The target was an mRNA interferase from Bacillota, with this sequence: MRRGEVYFVDFGKDKTTHKQCGIRPAVIVSNNRGNGHGPTVTVVPLTGNIHKRPEMPTHVQIPLSSCIGLKRPSMALAEQVDTVDKIKEKDKIGEIHDNLLMEQITVALQIQIGVFEEYN

The starting binder was a nanobody, numbered sequentially along its chain: EVQLVESGGGLVQPGGSLRLSCAASGFPFVLYFMSWVRQAPGKGLEWVAVISALGRSTDYVDSVKGRFTISRDNAKKSLYLQMNSLRAEDTAVYYCARINGNLPRSVEGVEVRGQGTLVTVSS

The two are predicted to dock like this:
């Protein structure tokens, strides 16, 4: 598993409804040094609901052309960043090779975790 | 009041170099992808280069790859274009642009641009 790869991830834990957080596409955002050596990765989930508050600074549009295996245009939800066990990763969907897009996701994550005072 | 002010243009011989600067104000510069776009005499606007908000990723139109380098200094709210090995076909007005990061490699992504600075490459 490497940063920028997109997997189906089972977000539905055994104690929650899967309908909202079930199996969803997610992009790996954890660094590759950690990705190679631990049981977990950090991911940002993708939604097909690309029109739901698209102006939020933690939302990043993922064009269909940016990841061959995606079935539809998607939106990354950096505010829903999560740590997941590697065994909860299902099939690999594809990979985002565009470094500009990956940095856009990185900025969205920095906004989410309070790096920029403009959002505090 | 978003402002982008370009400078550093001038007359230069083919094979020469220039460094363009852009001073940004009125918006949180560090959050935005930035581009250089240009307009040659009698032609439409052309995307030249893009830099990501943190400055870690760049891309260029094929005709300038290896010759031009985009950079930024977020502390100074400044964008730069180092232009080396200049050719006559690089003659244009160059614009600093704030862009929509979802349209990074095109003029369609330009949200705001400055007044431009003229670069003339001529013997």
């Amino acid at each position: 598993m490497r940063r920028g790869e997109v997997y189906f991830v089972d977000f539905g834990k055994d104690k929650t409804t899967h309908k909202q957080c079930g199996i969803r596409p997610a992009v790996i955002v954890s660094n590759n040094r950690g990705n190679g050596h631990g049981p977990t990765v950090t991911v940002v989930p993708l939604t097909g609901n690309i029109h739901k508050r698209p102006e939020m600074p933690t939302h990043v549009q993922i064009p269909l052309s940016s990841c061959i295996g995606l079935k539809r245009p998607s939106m990354a939800l950096a505010e829903q960043v999560d740590t997941v066990d590697k065994i909860k990763e299902k099939d690999k969907i594809g990979e985002i090779h565009d470094n500009l897009l990956m940095e856009q996701i990185t900025v969205a994550l920095q906004i989410q975790i309070g790096v920029f005072e403009e959002y505090n | 009041e978003v402002q982008l002010v370009e400078s550093g243009g001038g007359l230069v011989q083919p094979g020469g170099s220039l460094r363009l600067s852009c001073a940004a104000s009125g918006f949180p510069f560090v959050l935005y992808f930035m581009s250089w776009v240009r307009q040659a005499p009698g032609k439409g606007l052309e995307w030249v280069a893009v830099i990501s908000a943190l400055g870690r990723s760049t891309d260029y139109v094929d005709s300038v790859k290896g010759r031009f380098t985009i950079s930024r200094d977020n502390a100074k709210k400044s964008l730069y274009l180092q232009m080396n090995s200049l050719r006559a076909e690089d003659t244009a007005v160059y614009y600093c642009a704030r862009i929509n990061g979802n349209l990074p490699r095109s003029v369609e992504g330009v949200e705001v641009r400055g007044q431009g600075t003229l670069v003339t490459v001529s013997s």

Nothing was measured at the bench; all structures and outcomes here are computed predictions.

The first design, carrying N102H in CDR3, was predicted to grip the target less tightly than the starting nanobody, the initial baseline. The asparagine had rested against Q61, on a strand of the target. A histidine ring may be too bulky there, but the variant could not be placed reliably enough to tell. N102 stayed.

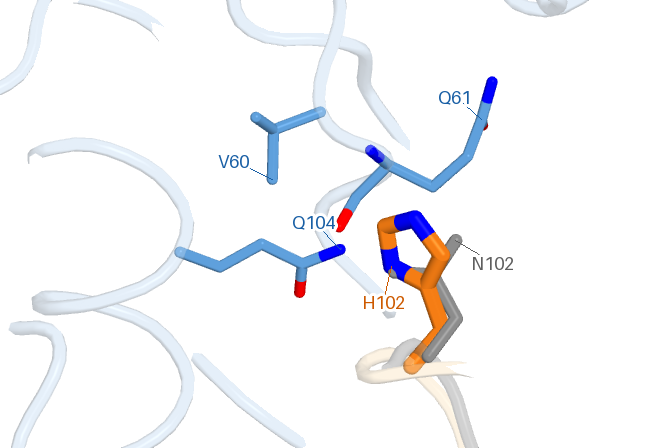
N102H beside target V60, Q61 and Q104, with the old side chain gray, the new one orange and target residues blue. The close-ups each come from a single predicted structure, whose polar contacts are dashed; the discussion ignores those that don't recur across predictions.

Introduced into CDR1, L31V improved the predicted affinity. Leucine had lain against the target's I111, F116 and Y119; valine kept all three and added V107, while binder N102 lost its packing against target Q61. A compact, beta-branched side chain seemed to suit this hydrophobic patch between helix and loop. This design became the baseline.

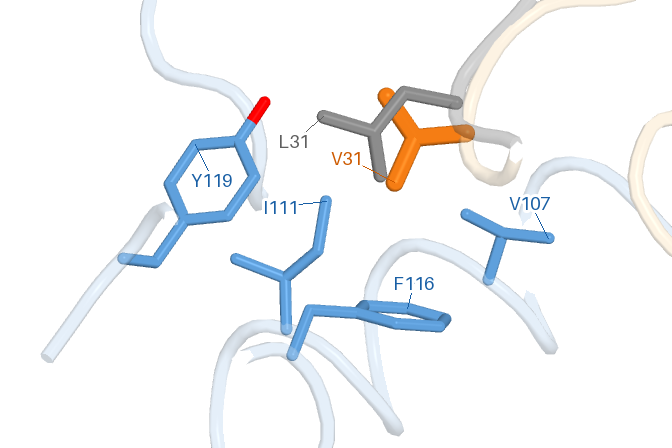
L31V among target residues V107, I111, F116 and Y119.

The A53Q variant, set against that baseline, was modelled as an equivalent binder. In CDR2, alanine had only grazed target E103 and V107, whereas glutamine leaned on V107 and hydrogen-bonded to E103 through its backbone. Binder G55 and R56 also gained backbone bonds to E103, and N102 returned to target Q61. The extra contacts brought no evident benefit, and alanine was retained.

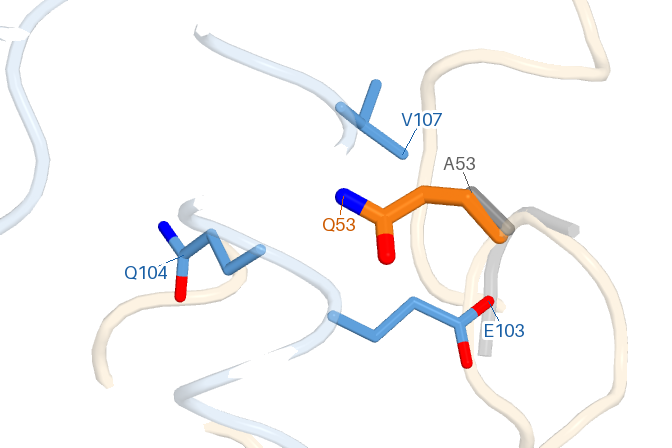
A53Q with target E103, Q104 and V107.

The P28E form was expected to hold the target about as tightly as the baseline. Glutamate preserved the CDR1 proline's contact with target E118 but brought two negative charges together, and binder N102 again met target Q61. Any repulsion was apparently mild or offset. The mutation was not kept.

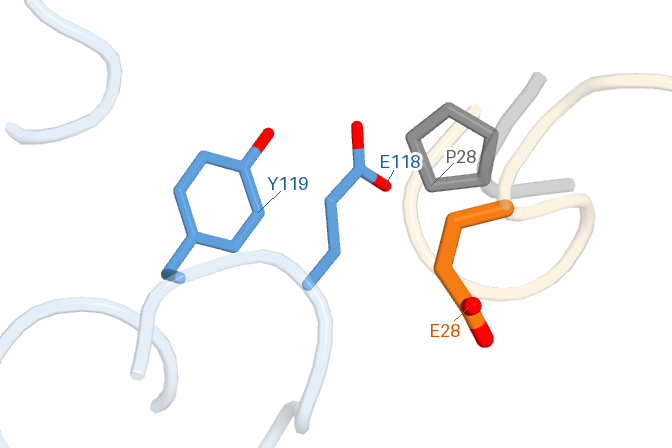
P28E near the target's E118 and Y119.

Placed in CDR2, L54I left the computed affinity about the same. Leucine had covered target E103 and V107, with a backbone hydrogen bond to E103; isoleucine kept only the packing against E103. Binder S57 gained backbone and side-chain bonds to that glutamate, perhaps compensating, and N102 regained target Q61. The baseline stood.

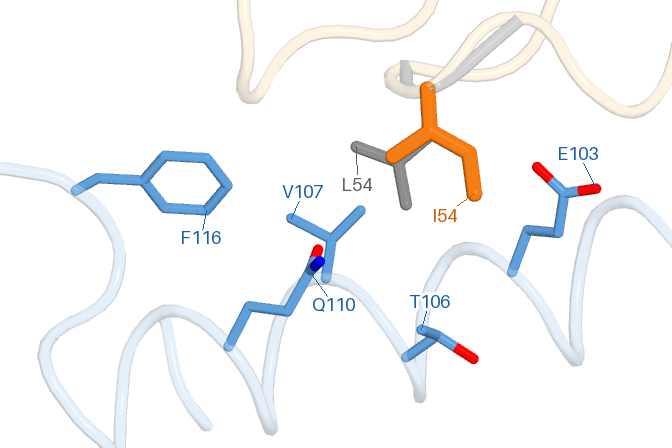
L54I alongside target E103, T106, V107 and Q110.

The L54V design was likewise predicted to be on a par with the baseline. The shorter valine gave up leucine's contacts and merely brushed target E103 and Q110, while binder S57 and N102 made the same gains as with isoleucine. The loop seemed to have more than one way of holding E103. Leucine remained.

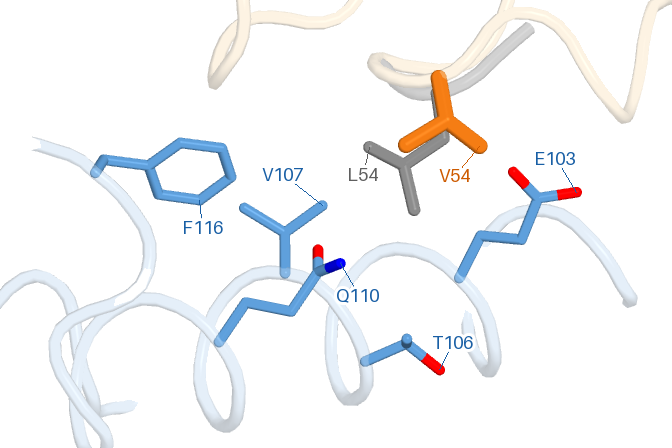
L54V with target E103, V107 and Q110.

With V31I, the modelled grip was essentially unchanged. Isoleucine touched target F116 and Y119 but lost V107 and I111, and binder N102 picked up target Q61. Since losing V107 cost nothing evident, that contact alone was unlikely to explain valine's advantage over leucine; beta branching, shared by valine and isoleucine, was the better guess. Valine was carried forward.

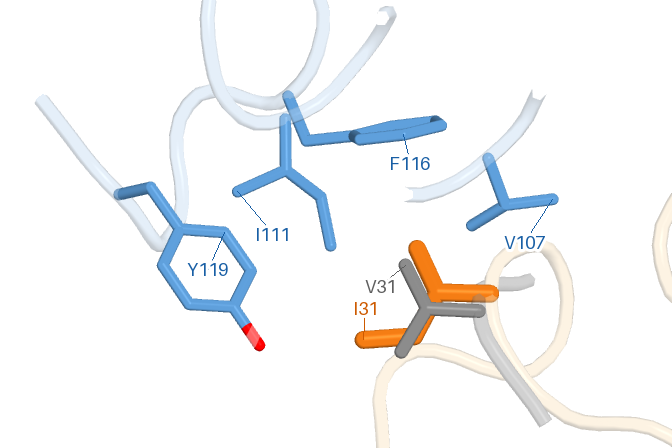
V31I facing target V107, I111, F116 and Y119.

In CDR3, R105F severely compromised the predicted affinity. Arginine had formed a salt bridge with D98, in a target loop, and an uncharged aromatic ring cannot replace that pairing. This probably contributed to the loss, although the variant yielded no trustworthy structure to inspect. It was dropped.

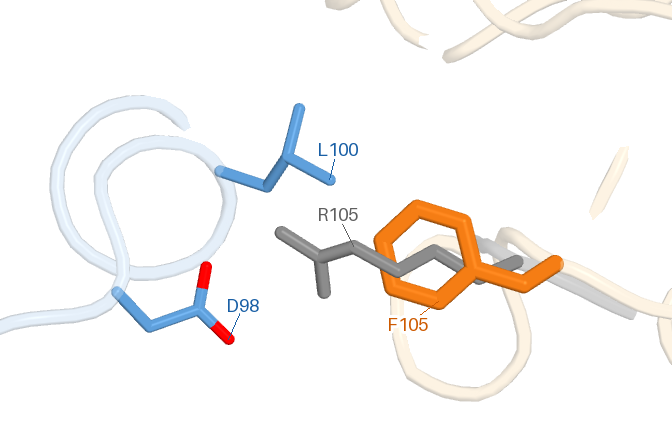
R105F next to target D98 and L100.

The more conservative R105K variant was computed to be a weaker binder than the baseline, though less drastically so. Its placement was also uncertain, leaving open whether lysine reached target D98. Positive charge seemed to help without being sufficient, which pointed to arginine's longer reach or its forked guanidinium group. R105 stayed.

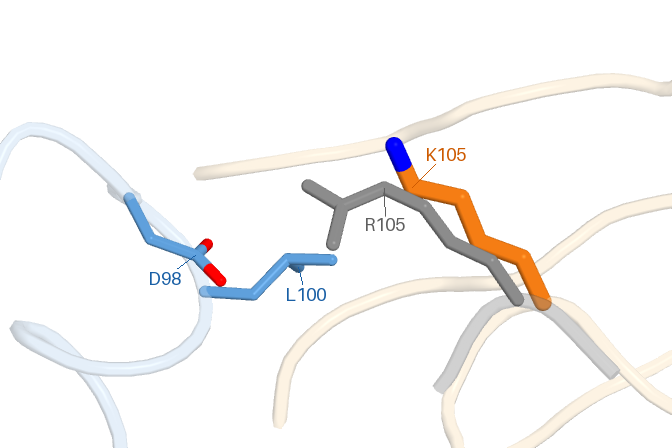
R105K with the target's D98 and L100.

The S52F form was predicted to hold the target far less tightly. This CDR2 serine had sat against target E103 and hydrogen-bonded to it. No dependable arrangement emerged for phenylalanine, but a large ring so near the helix would plausibly crowd the loop away. The design was set aside.

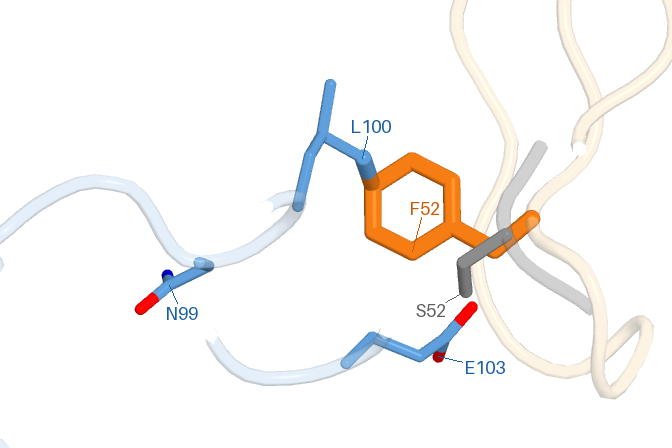
S52F beside target N99, L100 and E103.

At the same position, S52D lowered the expected affinity. Aspartate still touched target E103, but put a like charge where serine had offered a hydrogen bond. Binder L54 lost both its backbone bond and its packing with E103. A new salt bridge from binder R56 to E103, and N102's return to target Q61, apparently could not make up for this. The baseline was unchanged.

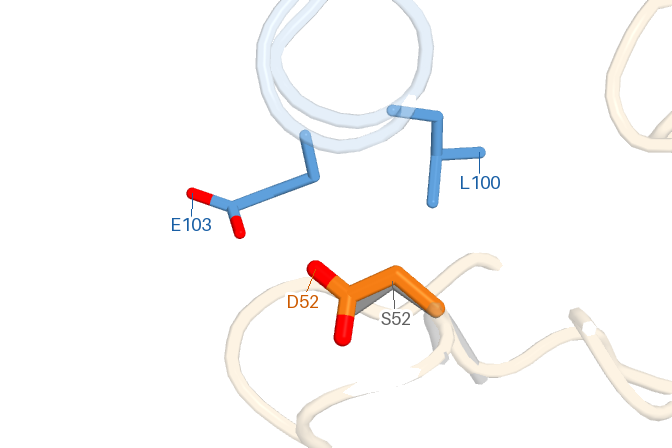
S52D with target L100 and E103.

Compared with the baseline, the L54K variant was a weaker binder in the prediction. Leucine had lain across target E103 and V107, and the lysine complex was too uncertain for its contacts to be read. As isoleucine and valine had both been tolerated, a charge on this partly hydrophobic surface was a reasonable suspect. Leucine was kept.

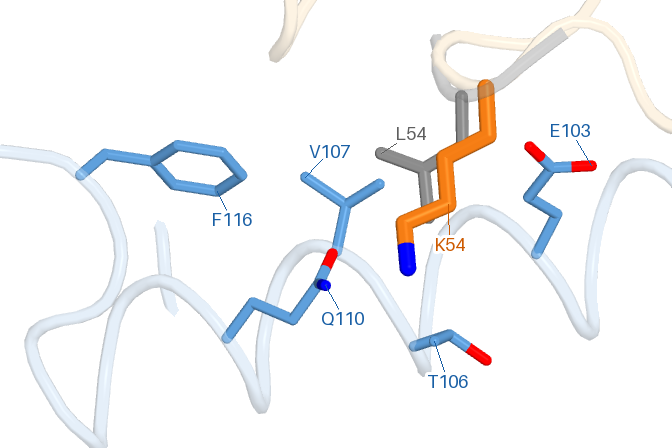
L54K near target E103, V107, Q110 and F116.

The F33I form, altered in CDR1, was modelled as gripping the target more tightly. Phenylalanine had spanned target L100, E103 and Q104, while isoleucine touched only Q104. Elsewhere, binder P28 reached target Y119, binder V50 met target L100, and the backbone of binder A53 bonded to E103, although N102 lost a hydrogen bond to the target's Q61 backbone. Removing the ring may have let neighbouring residues settle closer. This became the baseline, with L31V retained.

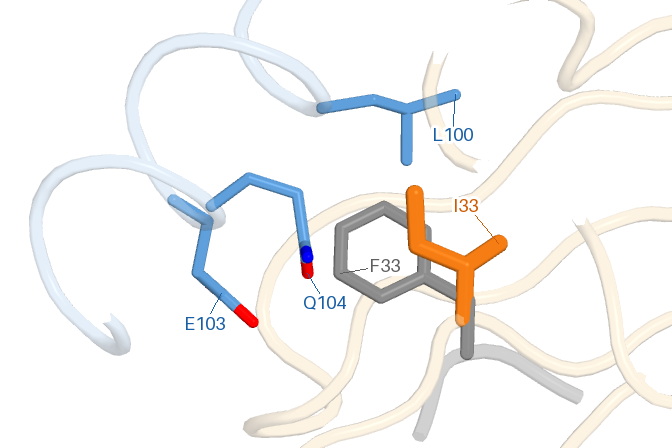
F33I against target L100, E103 and Q104.

Added to that design, S52G raised the predicted affinity further. Glycine surrendered serine's hydrogen bond to target E103 and scarcely reached either E103 or L100. However, binder S57 gained a bond to the target's N99 backbone and another from its own backbone to E103, and binder L54 extended onto target T106. Binder A53 lost its bond to E103, and R56 its packing there. Extra room or backbone freedom probably let CDR2 fit the helix better. The mutation joined the baseline.

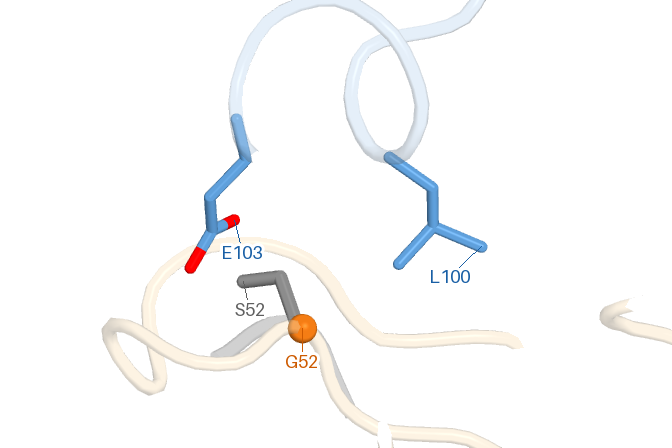
S52G beside target L100 and E103.

The L54K variant of this new baseline was computed to be a much weaker binder. Lysine kept leucine's backbone bond to target E103 and its packing against E103, T106 and V107, and even added a hydrogen bond to target Q110. The contacts therefore did not explain the loss. The cost of partly burying a charge would fit both lysine results, but remained an inference. The mutation was discarded.

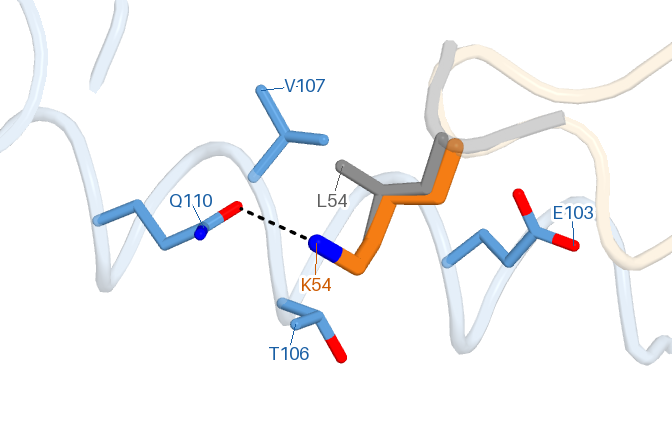
L54K with target E103, T106, V107 and Q110.

The best design overall combined L31V, F33I and S52G. Its interface was modelled with confidence, and it was predicted to bind far better than the start. Its sequence was: EVQLVESGGGLVQPGGSLRLSCAASGFPFVVYIMSWVRQAPGKGLEWVAVIGALGRSTDYVDSVKGRFTISRDNAKKSLYLQMNSLRAEDTAVYYCARINGNLPRSVEGVEVRGQGTLVTVSS

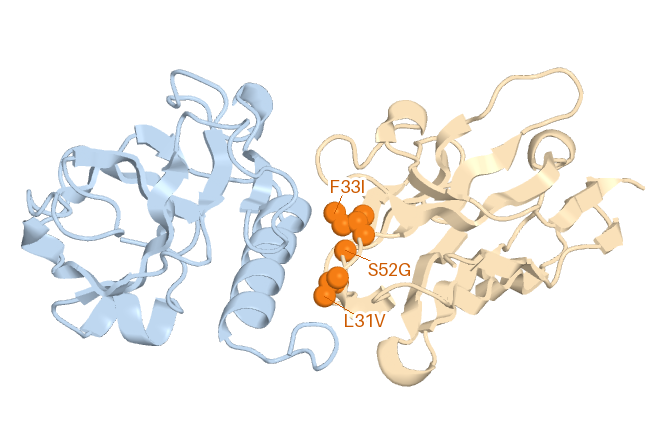
The whole final complex, with the target pale blue, the binder pale orange and the mutated positions L31V, F33I and S52G as orange spheres.

Taken together, the predictions favored a binder that fitted closely along the target helix from N99 to I111 and held the loops on either side. In CDR1, they favored a beta-branched hydrophobic residue at position 31, valine or isoleucine, facing the patch around target F116 and Y119, with binder P28 and V30 packing alongside. At position 33, over target Q104, isoleucine was preferred to the larger phenylalanine.

In CDR2, the focus was target E103, held in the best model by the backbone of binder residues 54 to 57 and the S57 hydroxyl. That arrangement did best with glycine at 52 and an aliphatic residue at 54, where leucine, isoleucine and valine were comparable in the background tested. In CDR3, the predictions favored arginine at 105 for target D98 and asparagine over histidine at 102 for target Q61, while binder P104 joined framework V50 against target L100.

They disfavored bulk or negative charge at binder position 52, lysine at 54, and replacing R105 even with another positive residue. Added contacts alone were a poor guide: each mutation that improved predicted binding made a side chain smaller, at a position where that appeared to allow a closer fit.